# Reading an Interface: Mutations in a Minibinder Against YabP

The target is the sporulation protein YabP from a Clostridia bacterium, a protein associated with spore formation; the stretch used here may be one domain of it.

Target sequence: MEGIRQHQINLNNRAEFAATGVSHVDNYDDKLVTVETEMGTLIIKGEGLNINNLNLNEGTLEISGRIDQLTYSESQGKKARGMLQKIFK

The site combines strand residues (S23 to D29 without N27, and N50 to N55), loop residues (L56, N57, A80, G82) and a helix offering M83, L84, I87 and F88. It is a mixed surface: greasy patches sit beside polar asparagines, a histidine and two aspartates.

The binder is a 93-residue minibinder made of helices.

Starting binder: MDEEEEEEELRRLKEEINELQNEILQLMNELRKKDPEAAEEFLNKGYGSGYLRGFFDIMSEAPSADDIEDLRKIRRALIKNIRALKAKLEELQ

Co-folded model of the target and the binder:
Amino acid sequence: MEGIRQHQINLNNRAEFAATGVSHVDNYDDKLVTVETEMGTLIIKGEGLNINNLNLNEGTLEISGRIDQLTYSESQGKKARGMLQKIFK
Amino acid sequence: MDEEEEEEELRRLKEEINELQNEILQLMNELRKKDPEAAEEFLNKGYGSGYLRGFFDIMSEAPSADDIEDLRKIRRALIKNIRALKAKLEELQ
């Protein structure tokens, strides 16, 4: 029963963001964090964004900074296969 | 190694990889505080086995990996990046 966990988010004061059901981190910088979830691609825009904790074994993510926008889009398909190939060559 | 030992080693490697990636995130947070331009440069140009942004894709594959040697390769790559980040932070003393 315990594959990908339920996707939930919690946002406190537009400054502390937490999420569950996170399976992949597509991008990270101080203005943009993009992650894959069971409910699609979650796009987090803001300023001074820091990933404070990431546990992909449990599917959890914690971000701090000013959160300006949270947007879901449908997944574009997984690209991680190509990155594994680059590392393991 | 029997099947139980292999599954335990896989689980242990996945947990260790998770710890290493959080160490990288903490080092990046420290670097960003001291020199935001250096942090952006490291994130985009990272040295060793590739730029740090690409490693998030690789680190996302680790939880589903089923080969001990693949996980060991990921661990080695993460350790190289940690060493590079620590060296950069030391330069900024």
């Amino acid at each position: 029963m315990e594959g990908i966990r339920q996707h939930q988010i919690n946002l406190n004061n537009r400054a502390e963001f937490a999420a569950t059901g996170v399976s992949h981190v597509d991008n990270y910088d101080d203005k943009l964090v993009t992650v894959e979830t069971e409910m699609g691609t979650l796009i987090i825009k803001g300023e001074g964004l820091n990933i404070n904790n990431l546990n992909l074994n449990e599917g959890t993510l914690e971000i701090s900074g000013r959160i300006d926008q949270l947007t879901y889009s449908e997944s574009q398909g997984k690209k991680a296969r190509g990155m594994l190939q680059k590392i393991f060559k | 190694m029997d099947e139980e030992e292999e599954e335990e080693e896989l689980r242990r490697l996945k947990e260790e990889i998770n710890e290493l990636q959080n160490e990288i995130l903490q080092l990046m947070n420290e670097l960003r505080k001291k020199d935001p331009e250096a942090a952006e440069e490291f994130l985009n140009k990272g040295y060793g086995s590739g730029y740090l942004r690409g490693f998030f894709d690789i680190m996302s594959e680790a939880p589903s990996a089923d080969d001990i040697e693949d996980l060991r390769k990921i661990r080695r790559a993460l350790i190289k990046n940690i060493r590079a980040l620590k060296a950069k932070l030391e330069e900024l003393q």

All structures and binding effects described here are computed, not measured. Each step tests one or more mutations on the baseline, the best design so far. Mutations predicted to improve binding join the baseline; otherwise it stays as it was.

## Step 1: G46Y, S60H and E61Y

Could I trouble you to assess whether G46Y on helix 2, with S60H and E61Y on helix 3, turns this binder into a better or a worse one?

Prediction: A worse binder. In the baseline, S60 packs against the target's H24 and E61 against its L84, while G46 has no steady contact. The triple mutant yields no reliable arrangement, so no new contacts can be read, and the three mutations cannot be told apart.

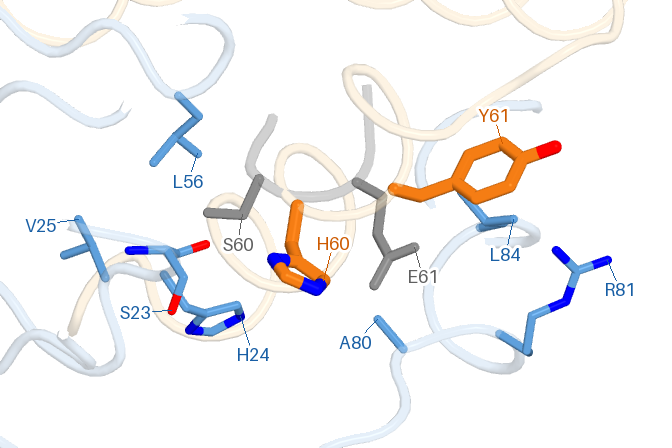
Close-up of S60H and E61Y, with the old side chains gray, the new ones orange and target residues, including H24 and L84, blue. Each close-up shows one of several predicted models, with close polar atoms joined by dashes; the text goes by what most predictions agree on, which may be fewer bonds.

## Step 2: E15K

Is complex formation with the target favoured or disfavoured by E15K, on helix 1?

Prediction: Disfavoured. E15 only grazes the target's N57, and K15 has no dependable placement. The mutation reverses a charge, but so slight an original contact does not explain the loss.

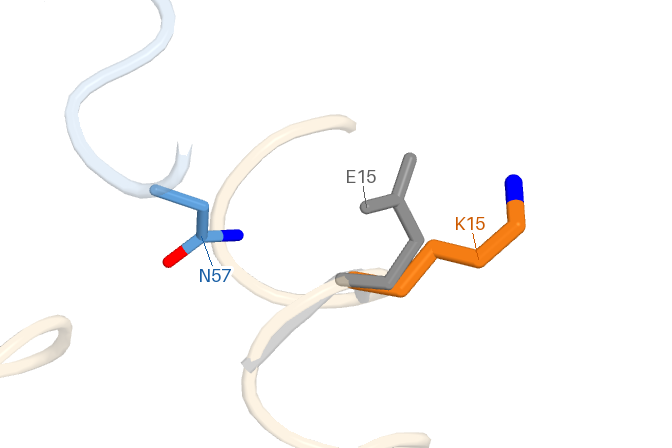
Close-up of E15K laid onto the earlier design's pose, with the target's N57.

## Step 3: S60H

Which direction does binding move with S60H alone, on helix 3?

Prediction: Downward. The small S60 rests against the target's H24; the model cannot settle where H60 goes. Perhaps the bulkier ring is hard to fit here, though without a trustworthy pose that is only an inference.

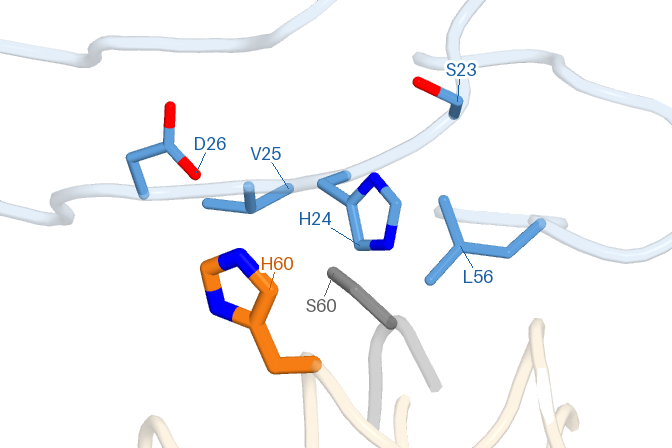
Close-up of S60H, with target residues S23, H24, V25, D26 and L56.

## Step 4: L25I, P63S and A77I

Suppose someone swapped in L25I on helix 1, P63S on helix 3 and A77I on helix 4. Would that be an upgrade for binding?

Prediction: Yes, an upgrade. L25 packs on the target's Y28 and L54; I25 keeps L54 and trades Y28 for I51. S63 keeps P63's contact with L56 but gives up N57. A77 hardly meets I87, whereas I77 packs on it, and the binder's F56 gains L54. Added greasy contact probably helps, but the shares of the three mutations cannot be separated. All three join the baseline.

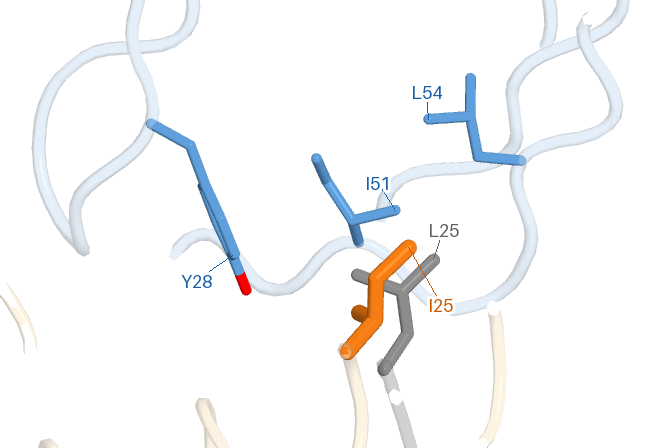
Close-up of L25I, with target residues Y28, I51 and L54.

## Step 5: D70E

Could I trouble you to assess whether D70E, on helix 4, makes a better or a worse binder?

Prediction: Neither; it stays comparable. D70 packs on the target's F88, and E70 finds no steady partner. The pose shifts, and K73 and I74 lose their contacts with F88 and L84. The contacts alone would suggest a loss, so they do not explain the even result. The baseline stays.

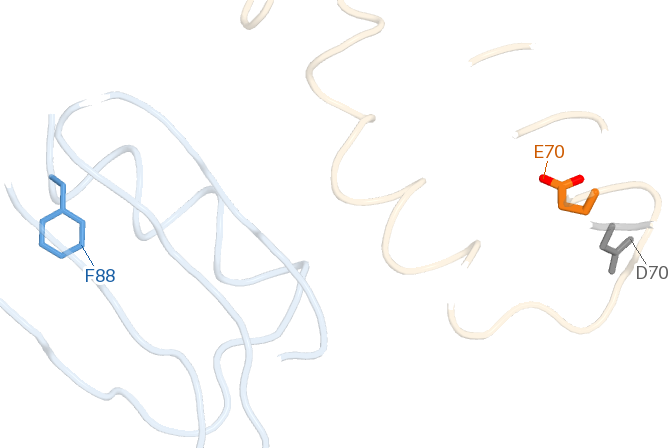
Close-up of D70E, with the target's F88.

## Step 6: R32Q

Is complex formation favoured or disfavoured by R32Q, on helix 1?

Prediction: Disfavoured. R32 hydrogen-bonds to the target's Y28 and packs on Y28 and D29. Q32 loses all of this and merely brushes D30. A likely reason is that glutamine is shorter and lacks the positive charge that suits a neighbourhood with aspartates.

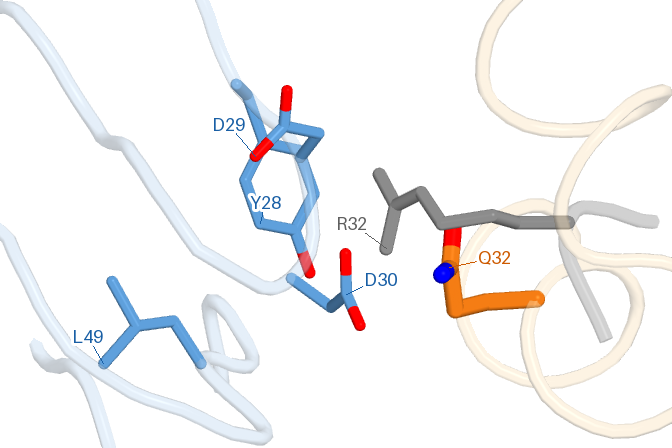
Close-up of R32Q, with target residues Y28, D29, D30 and L49.

## Step 7: R32E

Which direction does binding move with R32E, at the same helix 1 position?

Prediction: Downward, and by a large margin. The baseline's R32 contacts with Y28 and D29 are the same as before, but E32 has no dependable pose. Placing a negative charge near the target's D29 and D30 plausibly adds repulsion to the loss of arginine's contacts.

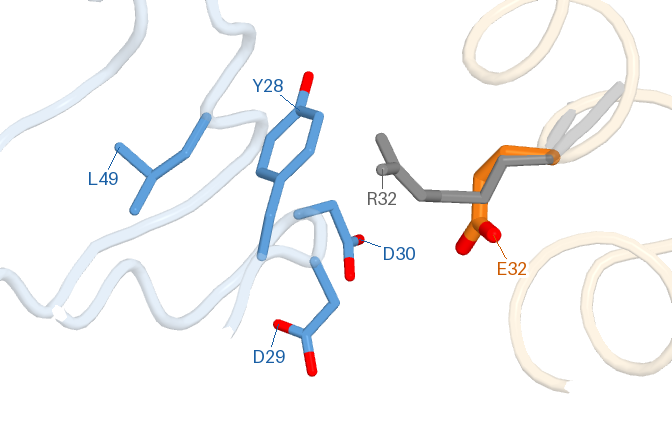
Close-up of R32E laid onto the earlier design's pose, with target residues Y28, D29, D30 and L49.

## Step 8: R32H, L43I and E61K

Suppose someone swapped in R32H on helix 1, L43I on helix 2 and E61K on helix 3. Would that be an upgrade?

Prediction: No, a large downgrade. R32 holds Y28 and D29, L43 skims Y28, and E61 packs on L84. None of the replacements settles into a clear position. Losing arginine may contribute, as in the other R32 mutations, but this step cannot assign the blame.

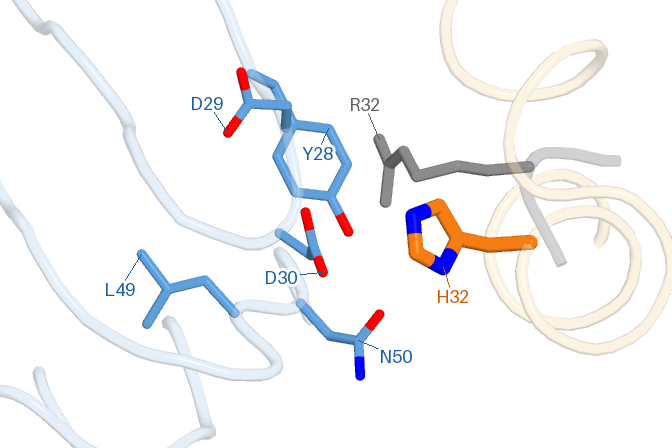
Close-up of R32H, with target residues Y28, D29, D30, L49 and N50.

## Step 9: F56R

Could I trouble you to assess whether F56R, on helix 3, makes a better or a worse binder?

Prediction: A much worse binder. F56 packs on the target's V25, Y28 and L54, a largely greasy setting. R56 has no reliable pose. The likely reason is that a charged side chain is a poor substitute for an aromatic ring among such neighbours.

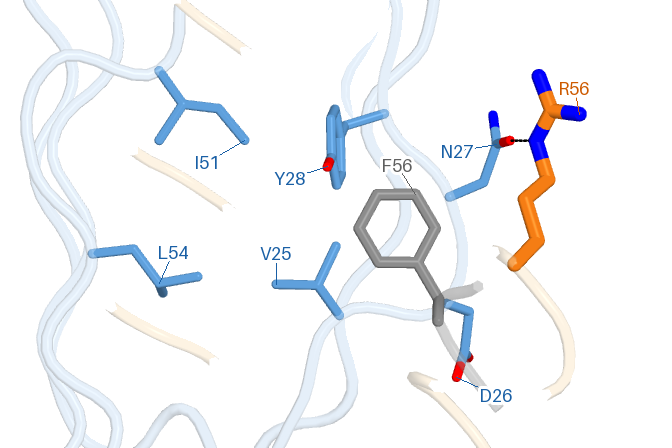
Close-up of F56R, with target residues including V25, Y28 and L54.

## Step 10: D57H

Is complex formation favoured or disfavoured by D57H, on helix 3?

Prediction: Strongly disfavoured. D57 hydrogen-bonds to the target's H24 and packs on A80 and M83. The model gives H57 no clear placement. Histidine removes the acid that partners H24, which may be what costs the design.

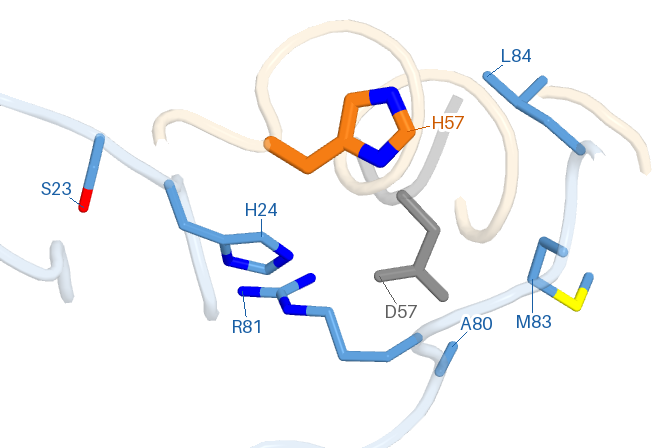
Close-up of D57H laid onto the earlier design's pose, with target residues including H24, A80 and M83.

## Step 11: L43K, E61D and S63W

Which direction does binding move with L43K on helix 2 plus E61D and S63W on helix 3?

Prediction: Downward. K43 gains a hydrogen bond to the target's N27, and W63 packs on V22, S23, L54 and L56, where S63 met only L56. But D61 loses E61's contact with L84, and the pose shifts. K14's backbone hydrogen bond to N57, F56's packing on L54 and S60's hydrogen bond to the S23 backbone all disappear. The new contacts apparently do not repay those losses; which mutation is responsible stays open.

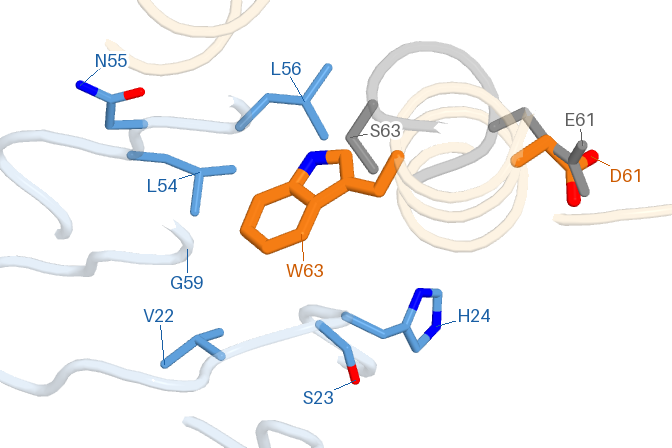
Close-up of S63W and E61D, with target residues including V22, S23, L54 and L56.

## Step 12: F56L, D57E and S60A

Suppose someone swapped in F56L, D57E and S60A, all on helix 3. Would that be an upgrade?

Prediction: No, a large downgrade. L56 keeps V25 but loses Y28 and L54, meeting N27 instead. E57 drops the hydrogen bond to H24 and barely reaches M83. A60 still packs on H24 but cannot make S60's side-chain hydrogen bond to the S23 backbone. Each change gives something up, and their costs cannot be separated.

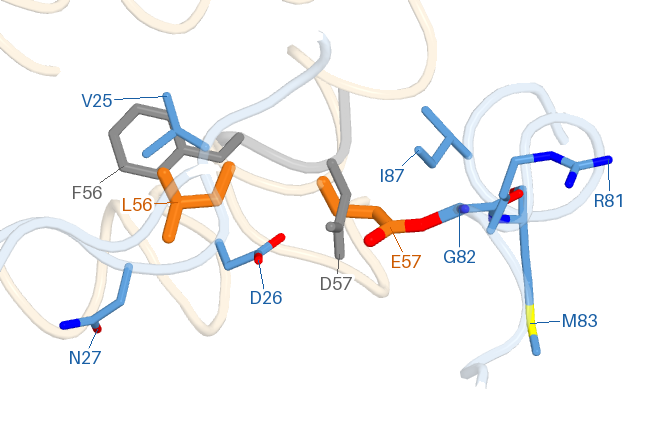
Close-up of F56L and D57E, with target residues including V25, N27 and M83.

## Step 13: G46Y

Could I trouble you to assess whether G46Y alone, on helix 2, makes a better or a worse binder?

Prediction: A better binder. Neither G46 nor Y46 has a steady target contact. Elsewhere, L52 gains packing on the target's Y28 and F56 gains I51, so any benefit may be indirect; the contacts do not settle how. G46Y joins the baseline.

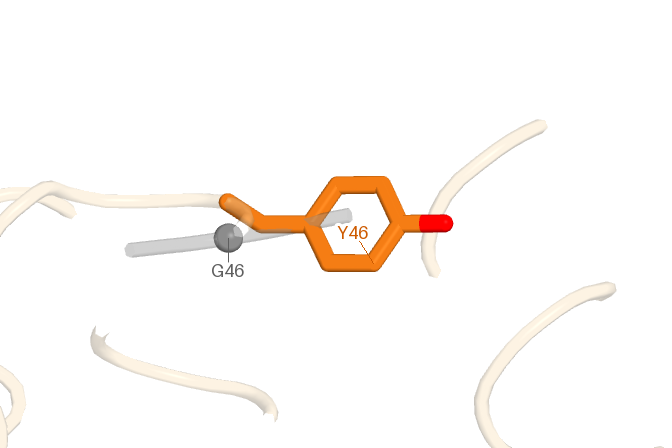
Close-up of G46Y, with the old binder laid onto the new pose and no target residue close enough to be drawn.

## Step 14: S60H

Is complex formation favoured or disfavoured by S60H, now tested on the updated baseline?

Prediction: Neither; formation is essentially unaffected. S60 hydrogen-bonds to the target's H24. H60 packs on H24 instead and hydrogen-bonds to the S23 backbone, while R53 gains packing on D26. One set of polar contacts seems to stand in for another. The baseline keeps S60.

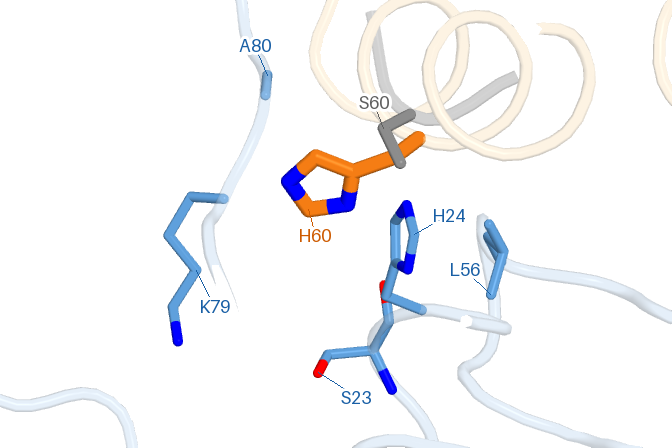
Close-up of S60H, with the old binder laid onto the new pose and target residues including S23 and H24.

## Step 15: E61L

Which direction does binding move with E61L, on helix 3?

Prediction: Downward. E61 has no steady contact in this baseline pose, while L61 packs on the target's M83 and L84. On contacts alone this looks like a gain, so they do not explain the result. It is a useful caution: more packing need not mean stronger predicted binding.

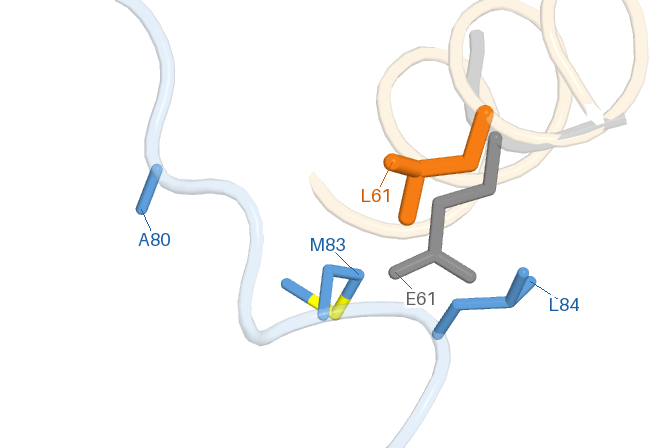
Close-up of E61L, with the old binder laid onto the new pose and target residues A80, M83 and L84.

## Step 16: I58L

Suppose someone swapped in I58L, on helix 3. Would that be an upgrade?

Prediction: Yes, a large upgrade. I58 has no steady contact in the baseline pose, whereas L58 packs on the target's M83, L84 and I87. Q21 and N22 also gain contacts, with L54 and N53. Q26, F56 and M59 each lose one, so the gain is not free. Leucine's greasy side chain plausibly suits this greasy helix face. I58L joins the baseline.

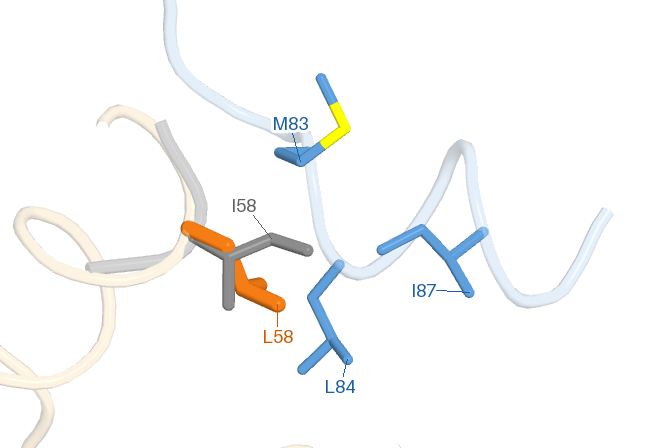
Close-up of I58L, with the old binder laid onto the new pose and target residues M83, L84 and I87.

## Step 17: N18M

Could I trouble you to assess whether N18M, on helix 1, makes a better or a worse binder?

Prediction: Neither; it stays comparable. N18 and M18 both pack on the target's N55. With the same contact kept, an even result is unsurprising. The baseline keeps N18.

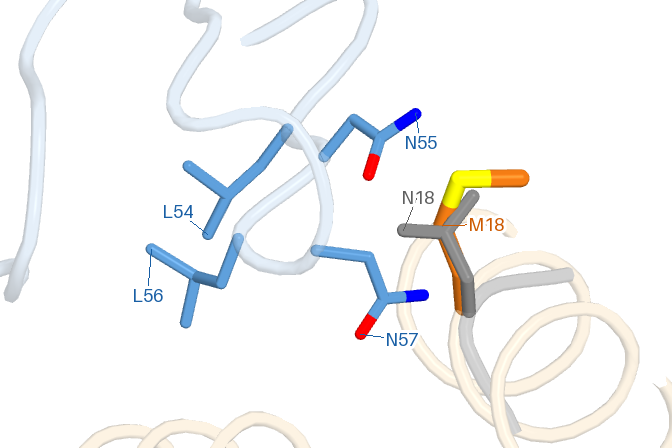
Close-up of N18M, with target residues L54, N55, L56 and N57.

## Step 18: M59V, S60H and E61Y

Is complex formation favoured or disfavoured by M59V, S60H and E61Y together, all on helix 3?

Prediction: Strongly disfavoured. V59 grazes L56 just as M59 does. H60 keeps H24 and adds a hydrogen bond to the S23 backbone. Y61 packs on L84 and F88 but loses E61's packing on G82 and its side-chain hydrogen bonds to the M83 and L84 backbone. Q21, R53 and L58 each lose a contact too. Losing the acid at 61 may matter, but the combination isolates nothing.

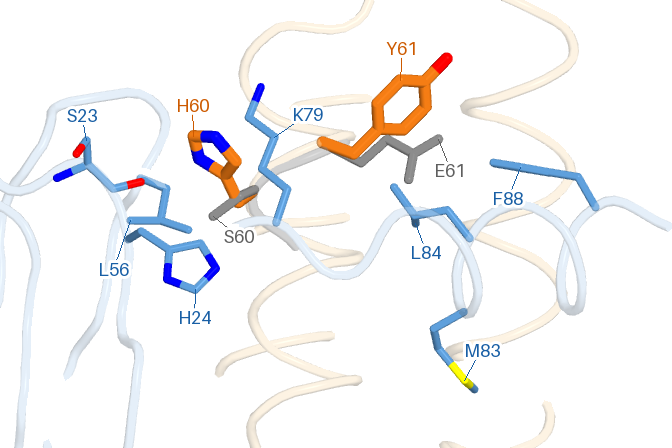
Close-up of E61Y and S60H, with target residues including H24, L84 and F88.

## The Overall Best Design

The baseline set at step 16 remains the best. It carries L25I, G46Y, I58L, P63S and A77I, and is predicted to bind far better than the starting binder.

Final binder: MDEEEEEEELRRLKEEINELQNEIIQLMNELRKKDPEAAEEFLNKYYGSGYLRGFFDLMSEASSADDIEDLRKIRRILIKNIRALKAKLEELQ

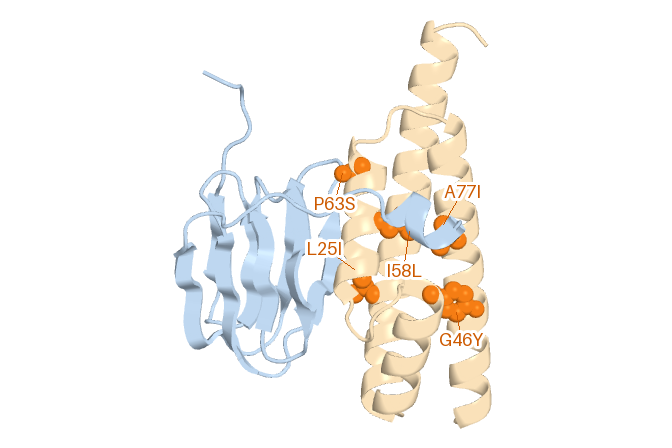
The whole final complex, with the target pale blue, the binder pale orange and the side chains that differ from the start as orange spheres.

## What This Target Wants From a Binder

The predictions favor a greasy core with well-placed polar partners around it. At 58, leucine is the clearest gain, covering the target's M83, L84 and I87. At 56, they favor keeping phenylalanine against V25, Y28 and L54: arginine fares far worse, and leucine appears only in a losing combination. Isoleucine at 25 and 77, with serine at 63, belongs to a set that helps together, so none has proven its worth alone.

Around that core, charge matters. The predictions favor arginine at 32, near the target's Y28 and D29; neutral glutamine loses, and acidic glutamate loses far more. They favor aspartate at 57, facing H24. At 61, glutamate is the safer choice, since every replacement comes with a loss, though only leucine is tested alone. Glutamate at 15 is also preferred to lysine, for reasons the contacts leave unclear.

Some positions are more forgiving. Asparagine and methionine look equivalent at 18, as do aspartate and glutamate at 70. Histidine at 60 loses on the starting binder but breaks even on a later baseline, so serine is the steadier option. Tyrosine at 46 helps alone on an improved baseline without touching the target, a reminder that a mutation's effect can depend on its background.

What to avoid, then, is charge in the greasy pocket, an acid beside the target's aspartates, and bulk added only to collect contacts.